Binder Positions and Side Chains on a PRORP-Domain Repeat Protein

The surface to cover is a stretch of packed helices in the last third of the target, the pentacotripeptide-repeat region of a PRORP domain-containing protein from Selaginella moellendorffii. It mixes greasy patches, small residues and scattered charges. The binder is a 79-residue minibinder. Everything here is computed: structures are predicted, and each verdict rests on how a prediction model scores the interface, not on an assay. Whether any of these designs really binds is unknown.

Target sequence: MYGKCGNLQEARRLFDRGGARRSSGLWNTMISCYSQAGFVREALDLLHAMEQDGTIPTAVTYIAALSACSHMGLVELGTHHFTAMSESYGIAPAAEHYACMIDLLSRAGILESAEEFVERMPVAPDGIAWTALLGACKSHGGVDAAERVAERALQKGGQWASSYILLSNLQACS

Starting binder sequence: SIVKKLIKKGYTLDEIMEAIIFLLLIGQYIEKIPEKDKEKKEYGLKGLNKLIKQLKKDPEKTIKKIRKMKKKYEEKKNQ

Backbone model:
Amino acid sequence: MYGKCGNLQEARRLFDRGGARRSSGLWNTMISCYSQAGFVREALDLLHAMEQDGTIPTAVTYIAALSACSHMGLVELGTHHFTAMSESYGIAPAAEHYACMIDLLSRAGILESAEEFVERMPVAPDGIAWTALLGACKSHGGVDAAERVAERALQKGGQWASSYILLSNLQACS
Amino acid sequence: SIVKKLIKKGYTLDEIMEAIIFLLLIGQYIEKIPEKDKEKKEYGLKGLNKLIKQLKKDPEKTIKKIRKMKKKYEEKKNQ
């Protein structure tokens, strides 16, 4: 098992040695590893290389790519990939993809767009999505926006879901 | 109007949002409790929902309680 953030050079060396066929899982692992290490451009270059290799991106691929965009605040590029996953590959965005976009837009202070993504989620927003919006209200929102978001987040009390991908990444880095 | 009441009482937006985020993180933690400990999970969710109801009813009293809980949690984490 390679792709751990602490030994990226060794993981890349093993990936390069892997020969002619690399599974989408292997590509996804490397993209996620580079993303978590903060090498966002390299992670997105791997997505491009995956496509050129003829390996079809999956929903997991786009979780890694959108997470990379979110880490670096690349709103336009993240929006492009979110759109491309459905339009280019027929992949319906899942709750995890929406959570990445909500986090990206919230960190960028684009609260109205982040709220629209919450409204469009295919399942009820979980605590991770509401936490991202509330964090953005700390940094970018006025009192009225904070009141609106807080009321909605607290109305959803007891509807906690176990989707924790973004927060698990933060816990792993501490 | 939880946020506006607390602003009038001198809390900063940061303090208010941090308290609410802490409640949501408690909820996420409780949801991770294994199914073998279902009774503990149900007890925790019941307590959290009661605390959220109290926050809506009496924001000033309740945010003080939440901030004390957060401080104690952080102290235990450092031990």

In the starting model, three binder helices meet the target. On helix 1, I2, V3 and K4 lie along the target's V143, D144, A146 and E147, with K4 pairing its positive charge with D144. On helix 2, I20, I21 and L24 cover the target's L134, with I20 also reaching L154 and L24 reaching W130 and W160. Nearby, D14 and E18 sit by the target's K138. On helix 3, L48 touches the target's W160 and I52 touches L154. Each variant below changes one or more binder residues of the running best, which is at first this starting design.

1. V3P + L55P is far less likely to bind, by the model, so the running best stays as it is. V3, on binder helix 1, had packed against the target's A146 and E147, and its backbone had hydrogen-bonded to E147. L55, on helix 3, only brushed the target's L154. With both prolines in place the model gives no pose worth trusting, so there are no new contacts to read. Proline tends to disrupt helices, and both positions are helical, which probably contributes. The pair was changed together, so neither proline can be blamed alone.

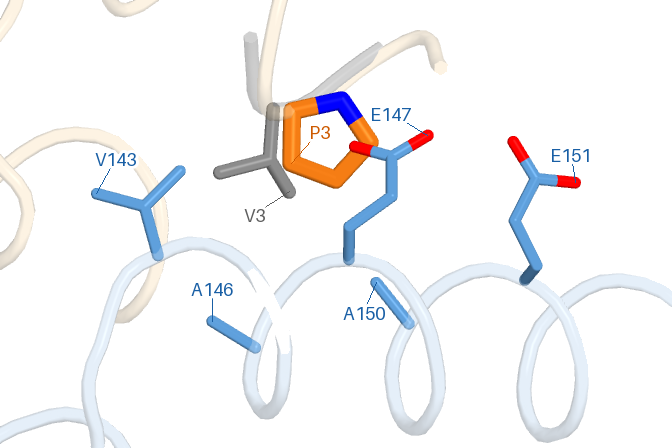
V3P, with the variant laid onto the earlier design's pose: old side chain gray, new one orange, and target residues V143, A146, E147, A150 and E151 blue. Only one of the repeated predictions is pictured each time, with dashes for its possible hydrogen bonds; only those that persist from model to model count as bonds in the text.

2. E31R + N49L outperforms the running best in silico and replaces it. Residue 31, on binder helix 2, packs on the target's W160 both before and after. Residue 49, on helix 3, changes more: asparagine was barely in reach of the target's G157 and G158, while leucine packs on G158, A161 and S162. A nonpolar side chain plausibly suits this patch of small residues better than a polar one. The whole pose also shifts, bringing binder E35 into a hydrogen bond with the target's Y164 and K38 against S168, while L24 loses W130 and L48 loses W160. The gain therefore belongs to the pair.

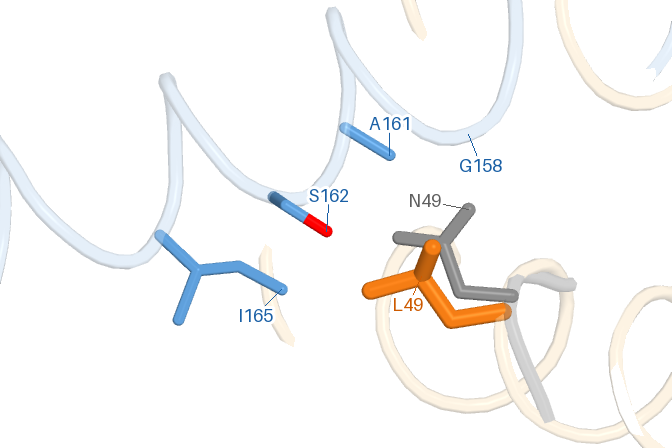
N49L, with the old binder laid onto the new pose, beside target residues G158, A161, S162 and I165.

3. L24F + L25E + L48W is favored by the calculation and becomes the running best. On binder helix 2, L24 had touched only the target's A153; F24 packs on W130, L134, A153 and L154. L25 had scarcely met T131, and E25 keeps no steady contact with the target. On helix 3, L48 had no lasting partner in the shifted pose, whereas W48 packs on G157 and A161. The larger aromatic side chains probably help by covering more nonpolar surface. Some neighbors trade contacts too: I20 swaps the target's L154 for L134. Three replacements arrived at once, so their shares remain unknown.

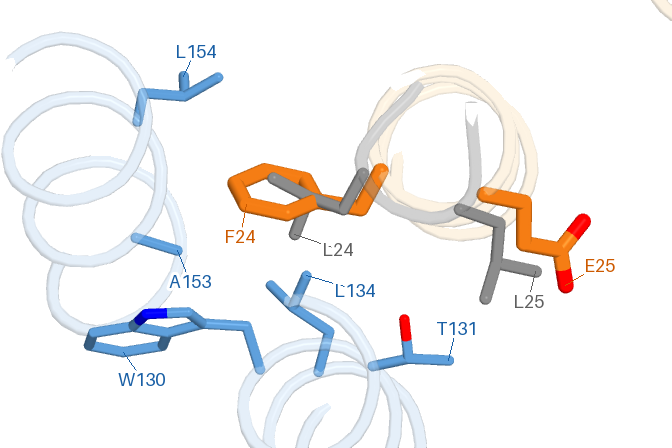
L24F and L25E, beside target residues W130, T131, L134, A153 and L154.

4. W48E, a single replacement, sends computed binding down, and the running best keeps its tryptophan. W48 had packed on the target's G157 and A161; E48 only grazes A161. Binder L55 also loses the target's L154. There is some compensation, since R31 gains a hydrogen bond to the backbone of G157 and L45 packs on A161, but not enough in the prediction. The likely reason is that a charged side chain replaces a broad aromatic one on a largely nonpolar patch.

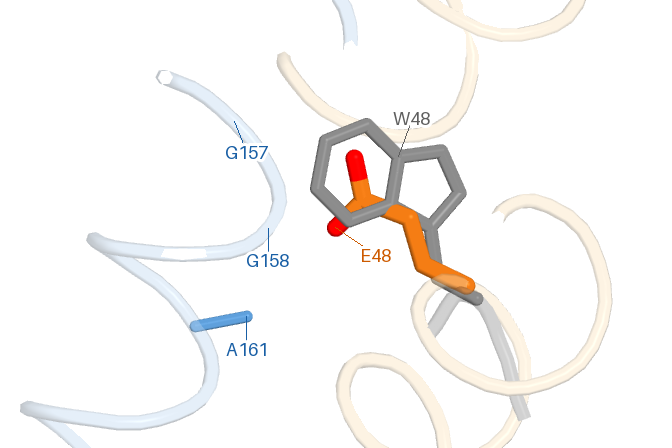
W48E, beside target residues G157, G158 and A161.

5. V3A + D14N + R31I leaves the predicted effect about neutral, and the running best is retained. On binder helix 1, A3 still packs on the target's E147 but gives up A146 and the backbone hydrogen bond to E147. On helix 2, N14 exchanges packing on the target's K138 for a hydrogen bond to it, and I31 keeps W160 but drops D126. K4 loses its salt bridge with D144, while binder L13 gains V143 and A146. Gains and losses may offset each other, though a bundle of three could also hide opposing effects.

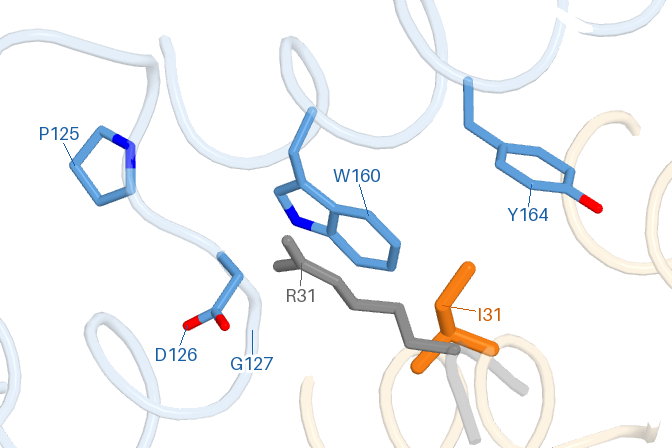
R31I, beside target residues P125, D126, G127, W160 and Y164.

6. S1A makes no real difference by the model, and S1 stays in the running best. This residue sits in the loop at the start of the binder, where serine hydrogen-bonds to the target's E147. Alanine has no polar side chain to offer, yet the backbone at position 1 hydrogen-bonds to E147 instead. That substitute contact may be why the prediction hardly moves.

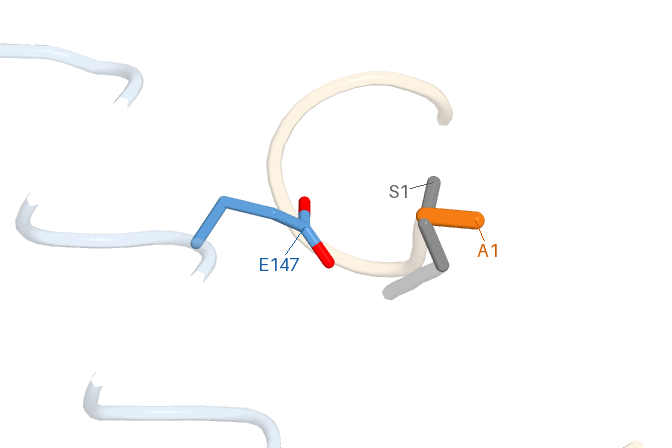
S1A, beside target residue E147.

7. W48S is less likely to bind, by the model, and is not carried forward. The tryptophan on binder helix 3 had packed on the target's G157 and A161; serine makes no steady contact with the target at all. Binder Q28 also loses I128. Serine is small and polar, so it probably leaves this patch uncovered. Charge is not needed to spoil position 48, since this uncharged replacement is disfavored just as the glutamate was.

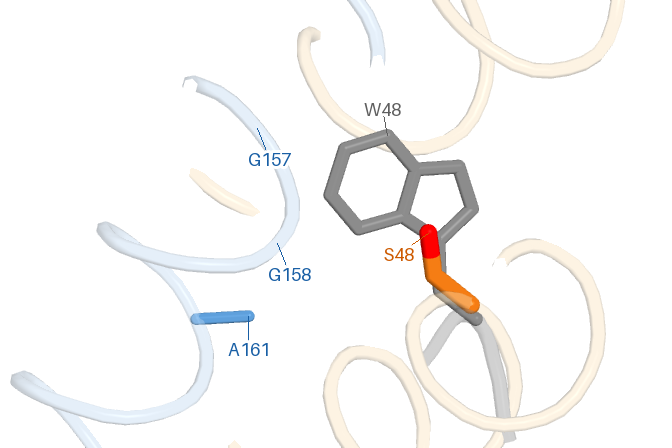
W48S, beside target residues G157, G158 and A161.

8. I21F + E35Q + K38F underperforms in silico, leaving the running best unchanged. Taken alone, position 21 on binder helix 2 looks improved: isoleucine had packed on the target's L134, and phenylalanine reaches T131, L134, G135 and K138. The other two sites lose ground. Q35, in the loop, no longer hydrogen-bonds to the target's Y164, and F38, on helix 3, finds no steady partner where K38 had brushed Y164 and S168. V3 also loses its contacts with A146 and its backbone hydrogen bond to E147. More contacts at one residue do not rescue the set, and the set does not reveal which replacement hurts.

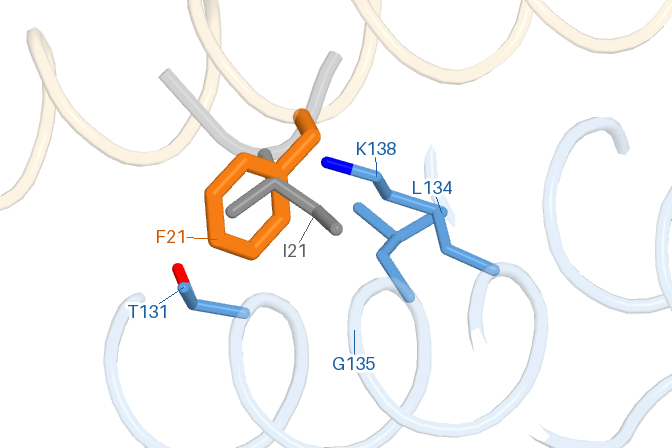
I21F, beside target residues T131, L134, G135 and K138.

9. I20S + L49I is strongly disfavored by the calculation, and the running best stands. I20, on binder helix 2, had packed on the target's L134; L49, on helix 3, had packed on G158 and A161. The model no longer settles on a reliable pose, so the new side chains cannot be placed. Swapping isoleucine for small, polar serine beside a leucine is a plausible weakness, but L49I came with it and the two cannot be separated.

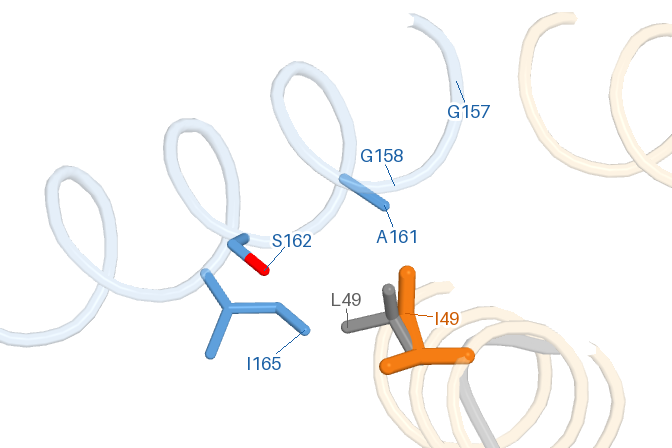
L49I, with the variant laid onto the earlier design's pose, beside target residues G157, G158, A161, S162 and I165.

10. I2R + I52S sees computed binding fall steeply, and neither replacement is kept. On paper the contacts look rich. R2, on binder helix 1, forms a salt bridge with the target's E151 and packs on L154 and Q155, while its backbone hydrogen bond moves from E147 to E151. On helix 3, I52 had packed on L154; S52 packs on W160 and makes a backbone-to-backbone hydrogen bond with G158. The pose shifts, and K4 loses V143. The contact list does not explain so large a drop, a reminder that a new salt bridge is no guarantee of a better prediction.

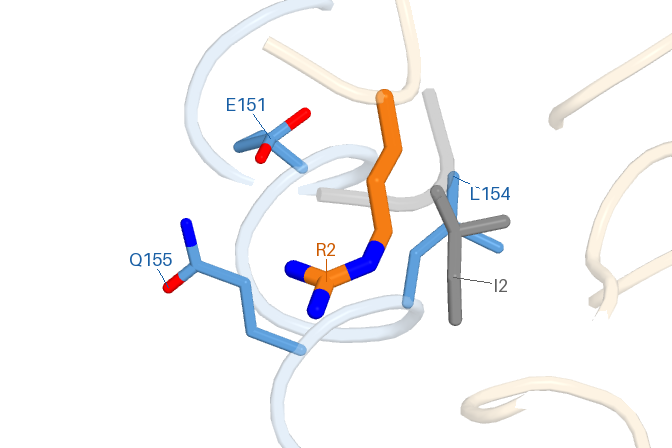
I2R, with the old binder laid onto the new pose, beside target residues E151, L154 and Q155.

11. Q28N comes out level with the running best, which keeps its glutamine. On binder helix 2, Q28 hydrogen-bonds to the backbone of the target's G127 and packs on G127 and I128. N28 preserves the G127 contacts, loses I128 and adds a hydrogen bond to T131. Asparagine carries the same amide group on a shorter side chain, which fits the near-equal result.

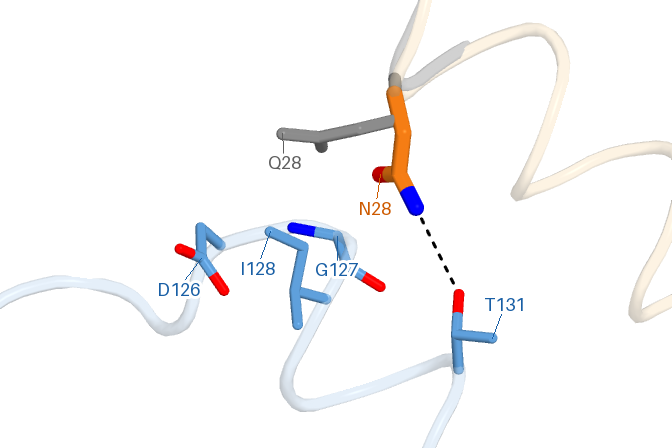
Q28N, beside target residues D126, G127, I128 and T131.

12. D14W is also a near tie by the calculation, and D14 remains. Both side chains, on binder helix 2, pack on the target's K138. Around them, K4 gains a salt bridge with E147 and L13 gains A146, while V3 loses A146 and its backbone hydrogen bond to E147. A negative charge beside K138 seems natural, but the prediction does not appear to depend on it here.

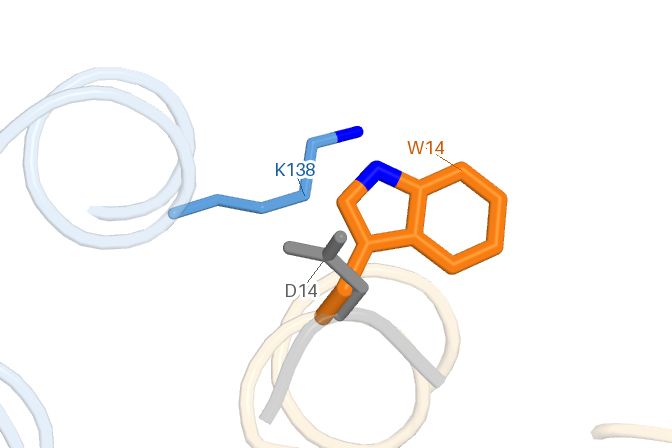
D14W, beside target residue K138.

13. I20Y + I21R + L55N is far less likely to bind, by the model, and the running best holds. I20 and I21, on binder helix 2, had both packed on the target's L134, and L55, on helix 3, had packed on L154. No dependable pose emerges with the replacements. All three put more polar side chains where nonpolar ones had met leucines, a likely source of trouble, though the blame cannot be divided.

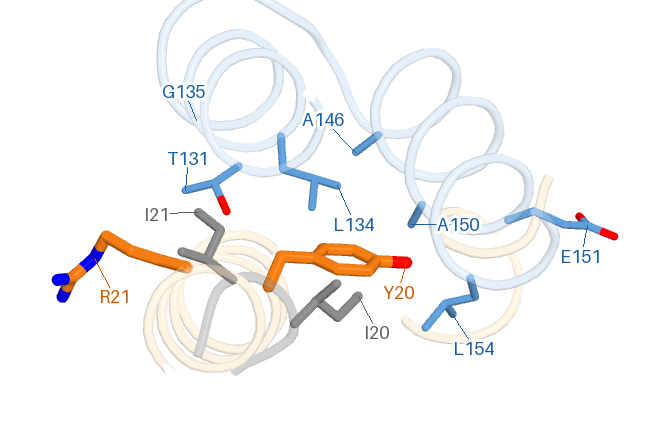
I20Y and I21R, with the variant laid onto the earlier design's pose, beside target residues T131, L134, G135, A146, A150, E151 and L154.

14. M17L, on its own, has a positive predicted effect and becomes the running best. M17, on binder helix 2, had packed on the target's L134, K138 and A146; L17 keeps K138 and A146 and exchanges L134 for C137. Nearby, binder L13 gains V143 and A146, and F24 gains G127, while V3 loses A146 and its backbone hydrogen bond to E147. Both side chains are nonpolar and similar in size, so the contacts give no clear reason for the improvement.

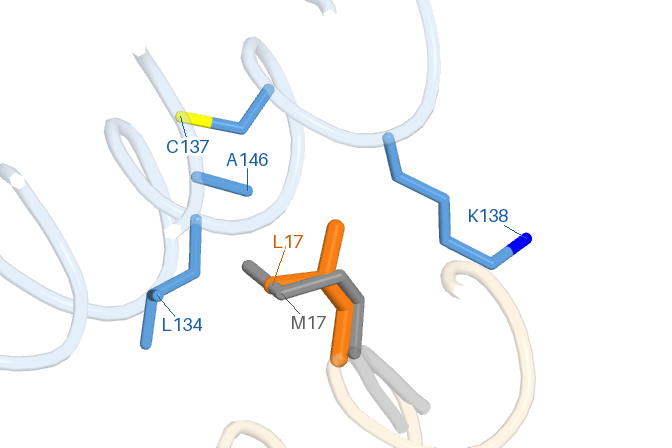
M17L, beside target residues L134, C137, K138 and A146.

15. F24L + E42K + W48F is disfavored by the calculation, and the running best is unchanged. On binder helix 2, L24 keeps the target's A153 and L154 but loses G127 and G157. On helix 3, K42 trades a hydrogen bond with S168 for one with N169 and packs on I165, while F48 still packs on G157 and A161 but gives up G158 and W160. Smaller side chains at 24 and 48 plausibly cover less of the target. Even so, E42K may share the blame.

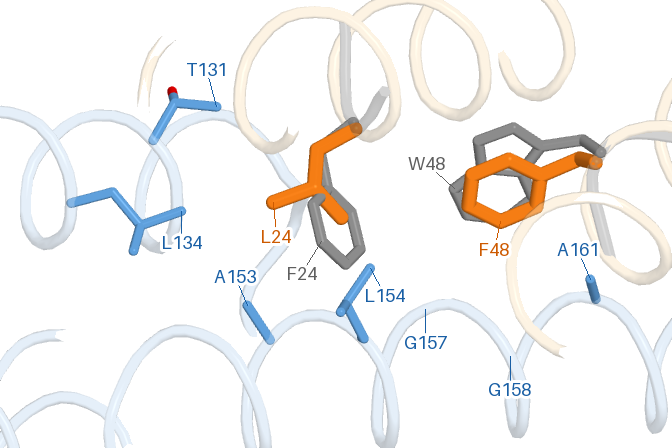
F24L and W48F, beside target residues T131, L134, A153, L154, G157, G158 and A161.

16. E18Q + L23I + E35I performs far worse in silico and is set aside. E18, on binder helix 2, had formed a salt bridge with the target's K138; Q18 barely meets it. L23 had only skimmed L154, and I23 has no steady contact. In the loop, E35 had hydrogen-bonded to and packed on Y164, whereas I35 packs on S168 instead. Losing the charge pairing with K138 and the polar link to Y164 may both matter, but the three replacements are not separated.

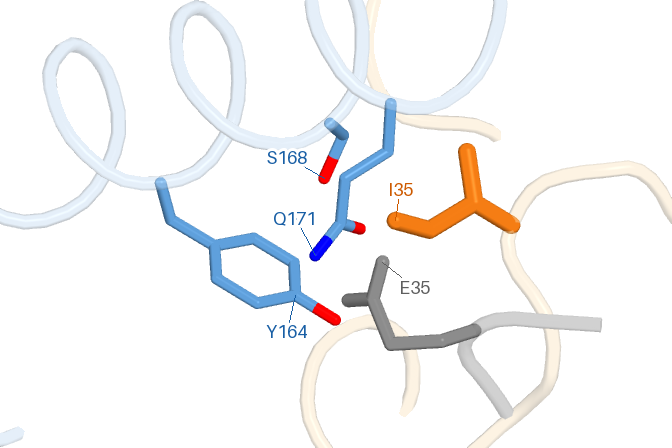
E35I, with the old binder laid onto the new pose, beside target residues Y164, S168 and Q171.

The overall best is therefore the M17L variant, which also carries L24F, L25E, E31R, L48W and N49L. By the model it is far more likely to bind than the starting design.

Final binder sequence: SIVKKLIKKGYTLDEILEAIIFLFEIGQYIRKIPEKDKEKKEYGLKGWLKLIKQLKKDPEKTIKKIRKMKKKYEEKKNQ

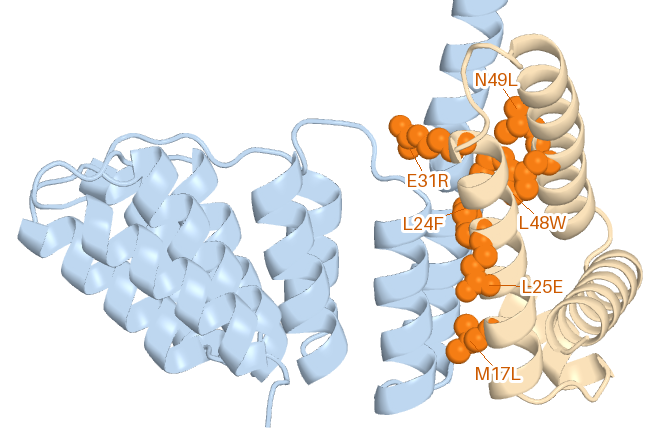
The whole final complex, with the target pale blue, the binder pale orange, and side chains that differ from the start shown as orange spheres.

What does this target want from a binder? The predictions favor a nonpolar center on helix 2, flanked by a broad aromatic on helix 3. Position 48 is the clearest case: tryptophan covers the target's G158, W160 and A161 in the final model, and glutamate and serine each lower the prediction on their own. Phenylalanine there is unresolved, because it was tried only in company. Leucine at 17 is favored over methionine, also on its own. Phenylalanine at 24 and leucine at 49 look useful, but both entered within groups.

Isoleucines at 20 and 21, against the target's L134, are best left nonpolar, as are I52 and L55 near L154; polar replacements at these sites appeared only in groups that fell far behind. At the edges, E18 beside K138 and E35 beside Y164 seem worth keeping, with the same doubt. Positions 1, 14 and 28 look tolerant, since single replacements there changed little. The predictions advise against polar side chains at 48 and give reason for caution about proline within the helices. They also suggest judging a replacement by the whole interface, not by the contacts it adds.